The target is ribosome-binding factor A from Actinomycetota.

Target sequence: MSRGDRMRRINSILKEAIAEHVADLKDPRLGFVTITGVDANPDLRTARVFFSVLGSPEEKTSSLEALTAASSKIRTEIGQEIRMKYTPALTFVVDEAIERGAHIASILHEIEIADAAAREPDSD

Starting minibinder sequence: PPNYSRADKEHLAAFLYMAYLAADEDEDTGERIVGRGSFRQQFLSFHERATDLEKRVYDRVKARVDAKFAAGAPSVLFKELVQIVKEAMQ

Predicted starting complex, target first:
């Protein structure tokens, strides 16, 4: 396993664990948030955690504040679940990827097709 | 089948879109895969903000996805998640 493959696996494990704990946060400043990626330093002392918010710039800012306020708690929780040499300190960063707009349109189209198909007599 | 409003369909599409953004890439196939944590995060967020009709769809989706994880699947293909939602709408 190459170093790149190992880090990719570590980042995936961290992402899933972080997402699970973010799901439990009760902070009203959180919008529709998804964790899109993790970029852990190879020494595992620090990690950047990328997220996206469905909504306004204000919702992005408020979500960043909530996640940042929870970062120490989340770090502690994932450290209890994942056996690593170090549990990285987490820095949340807004994911500014904008090239995914075509995917939401395609997904909505699939939903419209499913709705139409359910109304066909043979679909009942 | 229920009468889904435009808002209902947009809510379901947004759920899938945010799950898509959370997905990893399978090393062998290049397919987008959604892990348990990422799925749970999106389910709870969207379910909490859902109408009663949308909640019924999300509950059906969760039952199907949880069954895959209980059967030992490490993740769900994004295309499978799309299909699960489409079936849950019926």
């Amino acid at each position: 396993m190459s170093r790149g493959d190992r880090m990719r696996r570590i980042n995936s494990i961290l992402k899933e664990a972080i997402a699970e704990h973010v799901a439990d946060l009760k902070d009203p400043r959180l919008g529709f948030v998804t964790i899109t990626g993790v970029d852990a330093n190879p020494d595992l002392r620090t990690a950047r955690v990328f997220f996206s918010v469905l909504g306004s710039p204000e919702e992005k800012t408020s979500s960043l504040e909530a996640l940042t306020a929870a970062s120490s708690k989340i770090r502690t929780e994932i450290g209890q679940e994942i056996r690593m040499k170090y549990t990285p300190a987490l820095t949340f960063v807004v994911d500014e990827a904008i090239e995914r707009g075509a995917h939401i349109a395609s997904i909505l189209h699939e939903i419209e097709i499913a709705d139409a198909a359910a109304r066909e007599p043979d679909s009942d | 089948p229920p009468n889904y409003s435009r808002a209902d369909k947009e809510h379901l599409a947004a759920f899938l879109y945010m799950a898509y953004l959370a997905a990893d890439e399978d090393e062998d196939t290049g397919e987008r895969i959604v892990g348990r944590g990422s799925f749970r995060q999106q389910f709870l967020s969207f379910h909490e903000r859902a109408t009663d009709l949308e909640k019924r769809v999300y509950d059906r989706v969760k039952a199907r996805v949880d069954a895959k994880f209980a059967a030992g699947a490490p993740s769900v293909l994004f295309k499978e998640l799309v299909q699960i939602v489409k079936e849950a709408m019926q």

Every structure and binding outcome here comes from computation rather than experiment.

Up, down, or flat: where does binding go after the binder edits R36I+G37F?

Prediction: Down. Both helix 2 positions keep their backbone hydrogen bonds to target E16, and the new phenylalanine rests against target E16 and E20. Elsewhere, binder M18 loses its backbone hydrogen bond to target T34, and binder L21 leaves T34, which may outweigh the added packing.

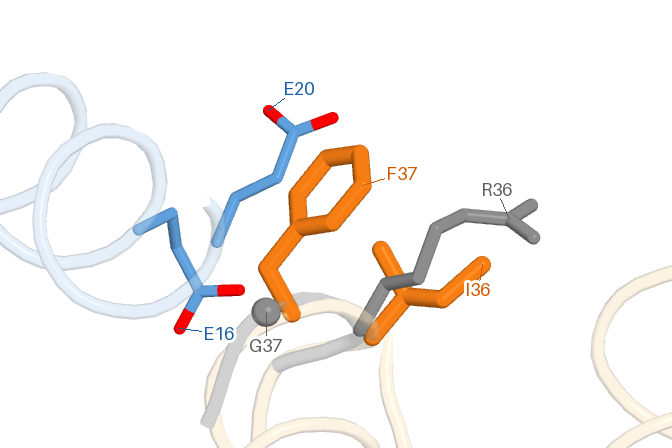
R36I+G37F beside target E16 and E20, with old side chains in gray, new ones in orange and target residues in blue. In every panel, a dashed line is a polar contact in that particular model; only those that persist from model to model count as bonds in the text.

Is binding gained or reduced with R6K+G35Y?

Prediction: Reduced. Binder position 6 has no steady target contact either way. The loop tyrosine lies against target E16, but binder R36 and S38 lose their backbone hydrogen bonds to it. Glycine's flexibility may help seat the start of helix 2.

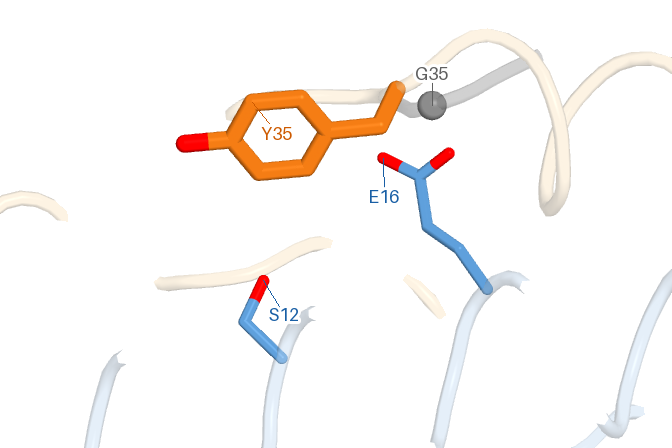
G35Y with target S12 and E16.

Would P1V+A22Y make this binder worse or better at binding the target?

Prediction: Far worse, and the variant cannot be reliably placed on the target. Previously, binder P1 touches target A118, and binder A22 in helix 1 makes a backbone hydrogen bond to target K15. Tyrosine may be too bulky there, though neither edit is tried alone.

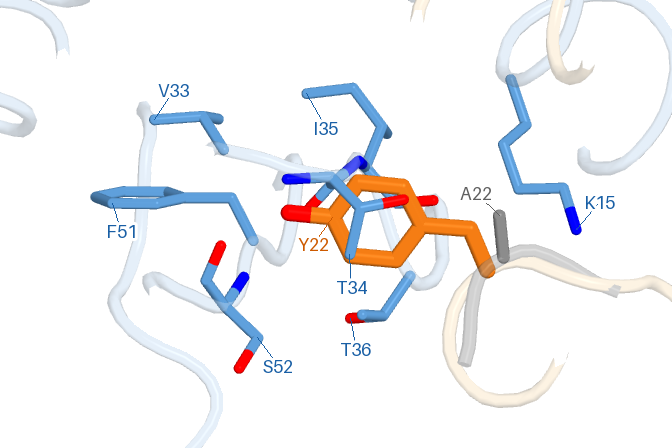
A22Y laid onto the earlier design's pose, near target K15, V33 to T36, F51 and S52.

What does A7E+L44K do to the interaction with the target?

Prediction: It tightens the interaction, and both edits carry forward. In helix 2, L44 only grazes target A23 and D24, whereas lysine lies against A23, hydrogen-bonds to its backbone and forms a salt bridge with D24. Binder position 7 makes no steady contact, so this charge pairing is a plausible explanation, though not an isolated one.

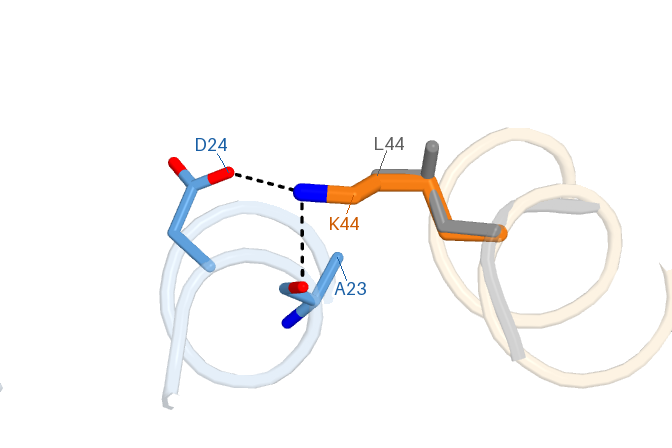
L44K with target A23 and D24.

Is binding up, down, or flat after Y20R?

Prediction: Up, and the edit joins the best design so far. Tyrosine and arginine both reach from helix 1 to target H103. Binder L21 gains contact with target I98 while binder Y17 leaves target R100, so the benefit may come from a shift in neighboring packing.

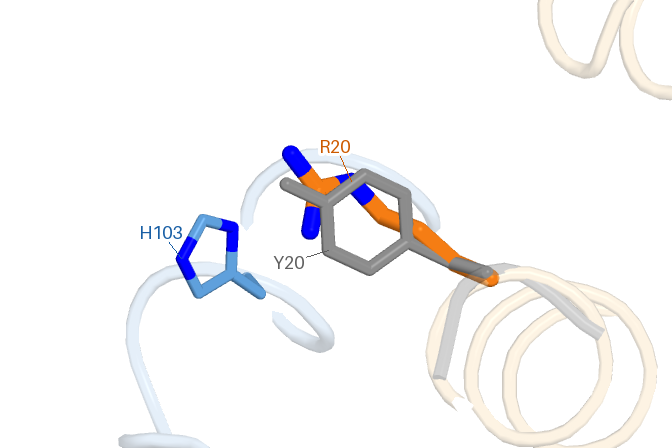
Y20R beside target H103.

With D52P, is binding gained or reduced?

Prediction: Reduced. Neither residue holds a target contact, and binder R20 even gains a salt bridge with target E99, so the contacts do not explain the decline. Proline may disturb the binder's helix 3.

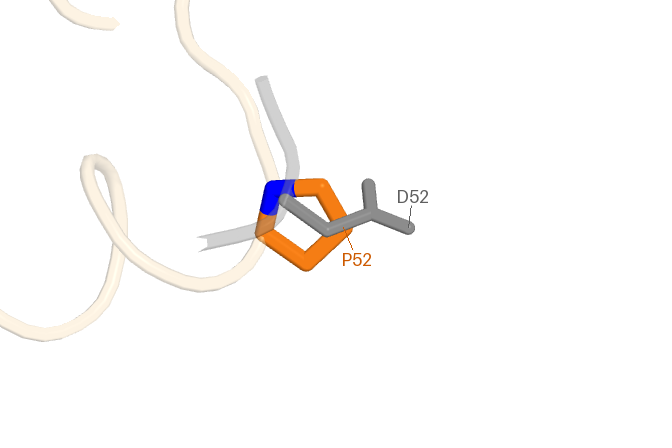
D52P, with no target residue near enough to draw.

Hypothetically, would P2S make binding worse or better?

Prediction: Neither, so P2 stays. This binder loop position trades a backbone hydrogen bond to target R119 for a hydrogen bond to target D115, apparently an even exchange.

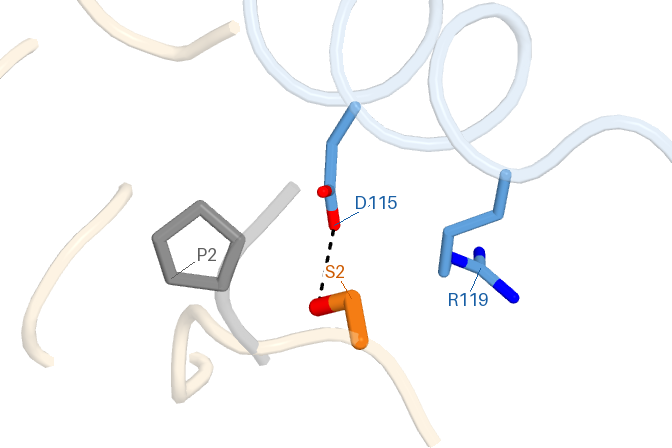
P2S with target D115 and R119, the old binder laid onto the new pose.

What happens to the interaction with N3D+F78N?

Prediction: It loosens greatly, leaving no dependable model of the complex. Beforehand, binder N3 hydrogen-bonds to target R119, and binder F78 just brushes target I107. Replacing a large hydrophobic residue in helix 4 with asparagine could unsettle the binder's fold, but the loop edit may contribute too.

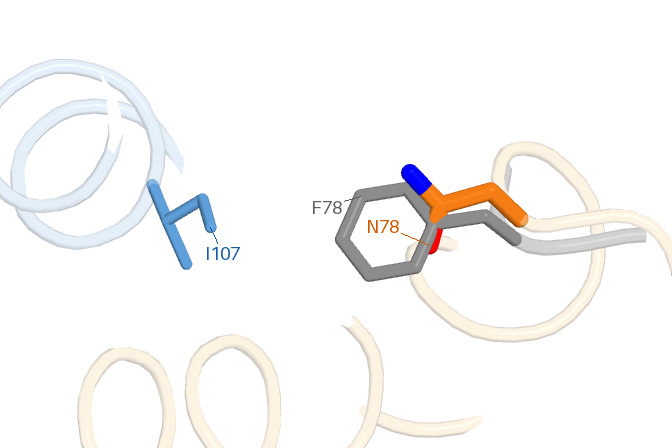
F78N laid onto the earlier design's pose, near target I107.

Up, down, or flat: how does binding fare after M18I+F78Y?

Prediction: Down. From helix 1, M18 nestles against target V33, T34, V53 and L54 and makes a backbone hydrogen bond to T34. Isoleucine keeps only the packing with T34 and L54, suggesting that a shorter, branched chain cannot span this patch. Binder position 78 skims target I107 with either ring, and its share of the loss is unknown.

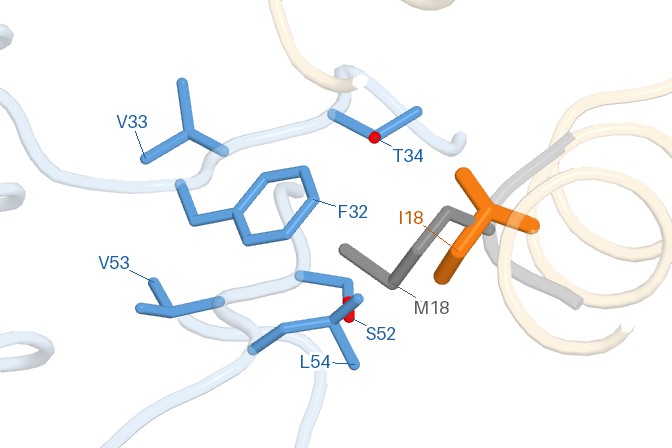
M18I with target F32 to T34 and S52 to L54.

Is binding gained or reduced with L16E?

Prediction: Neither; it is about unchanged, and L16 stays. This helix 1 leucine touches target I107, while glutamate finds no steady partner. Binder P2 and K9 also lose contacts, which suggests that these particular contacts contribute little.

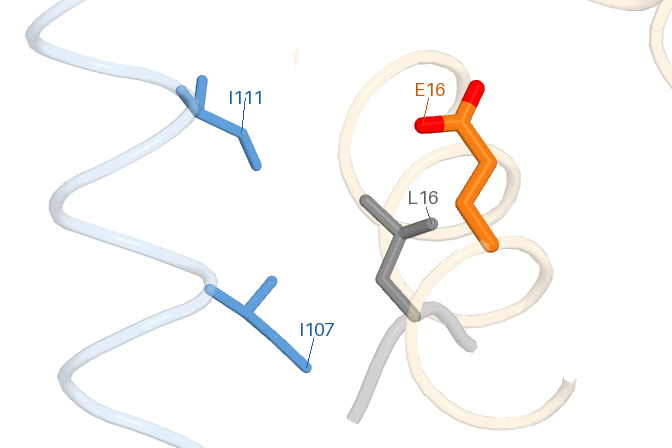
L16E with target I107 and I111.

Would L21H leave the binder worse or better at binding?

Prediction: Far worse. The helix 1 leucine spans target T34 and I98, but histidine keeps only I98. Despite some new contacts elsewhere, binder M18 loses target V33, V53 and its backbone hydrogen bond to T34. A rigid, polar ring seems to fit this largely hydrophobic patch poorly.

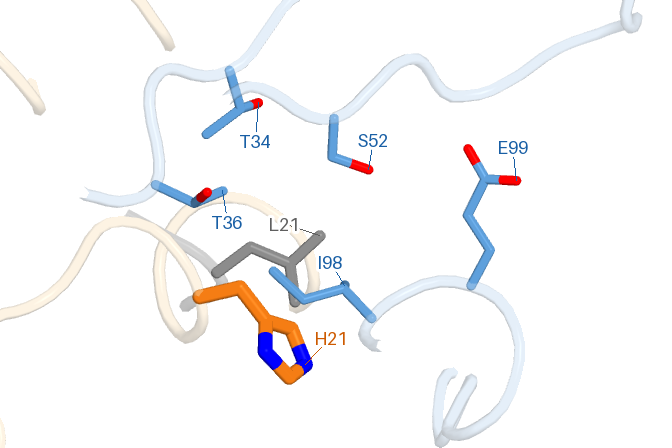
L21H among target T34, T36, S52, I98 and E99.

What does R6K+A13Q do to the interaction?

Prediction: It tightens it, and both helix 1 edits are kept. Binder position 6 still has no steady contact. A13 sits against target I107 and L108, whereas glutamine lightly meets target I111, E112, I113 and D115. Binder Y17 and R20 gain packing with target I107, and R20 forms a salt bridge with target E110, while binder P2, N3 and K9 lose contacts. The larger glutamine may favor a different seating of this target helix, though it is never tried alone.

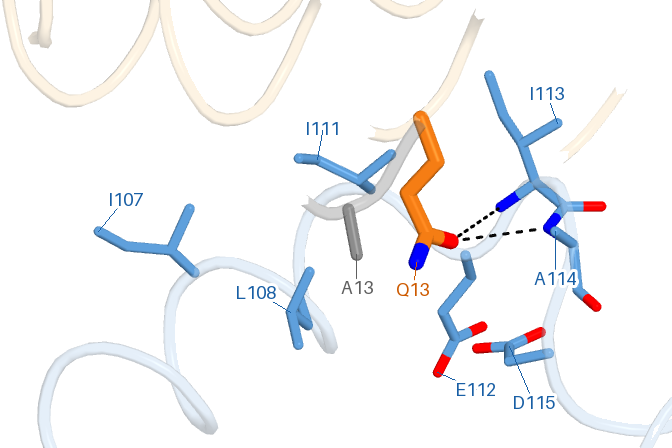
A13Q with target I107, L108 and I111 to D115.

After S45L, is binding up, down, or flat?

Prediction: Flat, so S45 remains. Leucine turns a glancing contact between helix 2 and target F32 into fuller packing. Binder F46 and R49 already cover that ring, perhaps leaving little to gain.

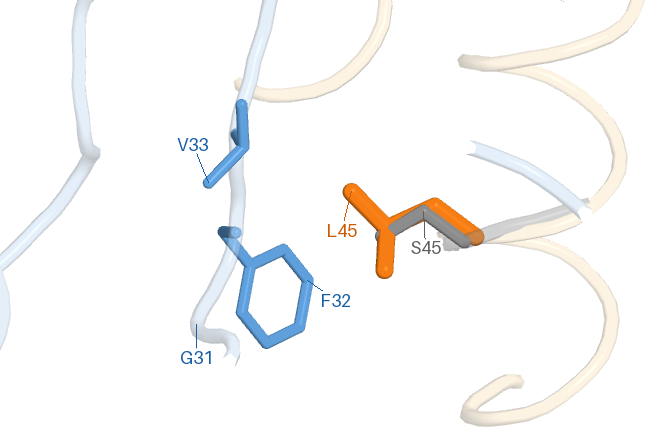
S45L beside target G31, F32 and V33.

Is binding gained or reduced with Q42E+V82H?

Prediction: Greatly reduced. In helix 2, glutamate keeps the contacts of Q42 with target T34 but loses the hydrogen bond to the backbone of target V33, as expected without an amide donor. Binder M18 also loses V33 and T34. In helix 4, position 82 shifts from grazing target I111 to grazing E112 and I113. Either edit could contribute.

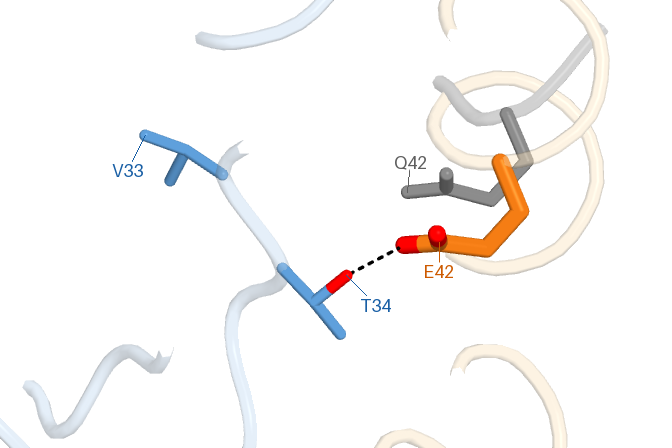
Q42E with target V33 and T34.

Hypothetically, would L16P make binding worse or better?

Prediction: Far worse. Binder L16 now touches target I111, and proline loses that contact. Since glutamate is tolerated here in an earlier design, distortion of helix 1 is a likelier cause than the missing leucine. Consistent with that, binder M18 loses its hold on target V33 and T34.

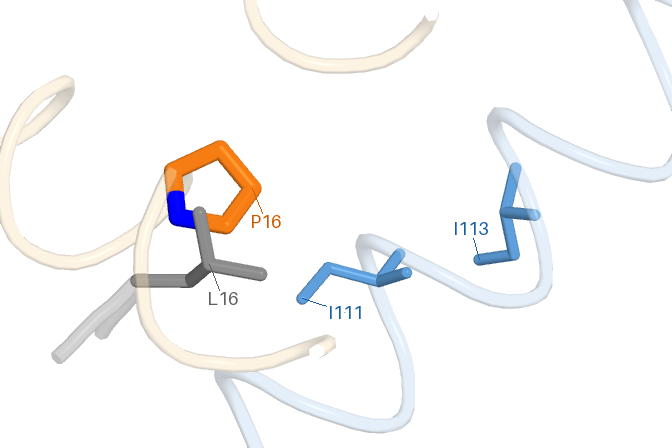
L16P with target I111 and I113.

How does R40M+F46L affect the interaction?

Prediction: It loosens it. In helix 2, R40 forms a salt bridge with target E20, while neutral methionine only brushes target A23. Leucine at 46 still meets target F32, which binder R49 leaves and binder S45 picks up. The lost charge pair may matter, as may the smaller side chain at 46.

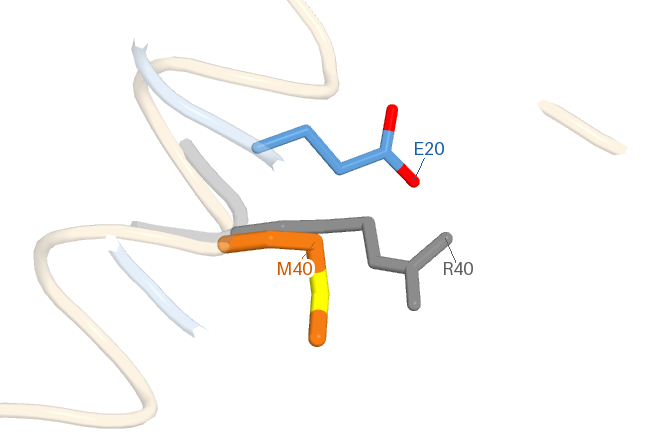
R40M beside target E20.

Up, down, or flat: what becomes of binding after A14V+E27P?

Prediction: Down. Position 14 in helix 1 only skims target L54 either way. In the binder loop, proline removes a likely repulsion from target D5 but replaces a salt bridge to target R8 with simple packing. Binder M18 loses target V33 and its hydrogen bond to T34, and binder L21 leaves T34. These losses may explain the decline, but cannot be assigned to one edit.

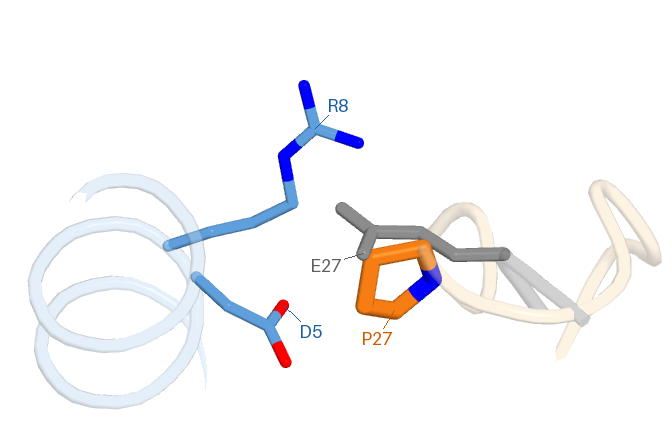
E27P with target D5 and R8.

The best design overall carries R6K+A7E+A13Q+Y20R+L44K. It is predicted to bind far better than the starting design, with a confidently modelled interface.

Final sequence: PPNYSKEDKEHLQAFLYMARLAADEDEDTGERIVGRGSFRQQFKSFHERATDLEKRVYDRVKARVDAKFAAGAPSVLFKELVQIVKEAMQ

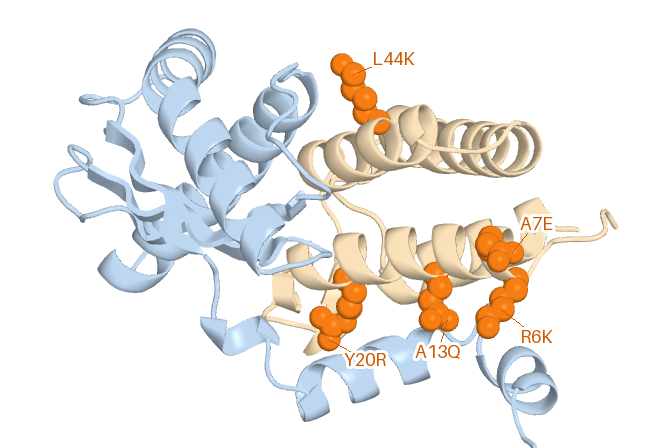
The whole final complex, with the target pale blue, the binder pale orange and side chains that differ from the start as orange spheres.

What does this target want from a binder?

The predictions favor a hydrophobic center on helix 1: a long, flexible M18 across target V33, T34, V53 and L54, and an aliphatic L21 between target T34 and I98. Every variant that loses the backbone hydrogen bond from M18 to T34 fares worse. From helix 2, the amides of Q41 and Q42 hydrogen-bond to the backbone of target V33, while F46 covers target F32 and G37 and S38 engage target E16.

Around that center, the predictions favor complementary charges: binder K44 with target D24, binder R40 with target E20, binder E27 with target R8, and binder R20 with target E110. Of these, only position 20 is changed alone, and its gain appears before that salt bridge does. Binder Y17 and R20 also pack against target I107, in a design with glutamine at 13.

The predictions argue against proline in the binder's helices and histidine at 21. Less certainly, because the edits come in pairs, they disfavor bulky rings at 22, 35 and 37, isoleucine at 18, an acid at 42 and a small polar residue at 78. Extra packing at 45 and a swapped hydrogen bond at 2 bring no predicted benefit.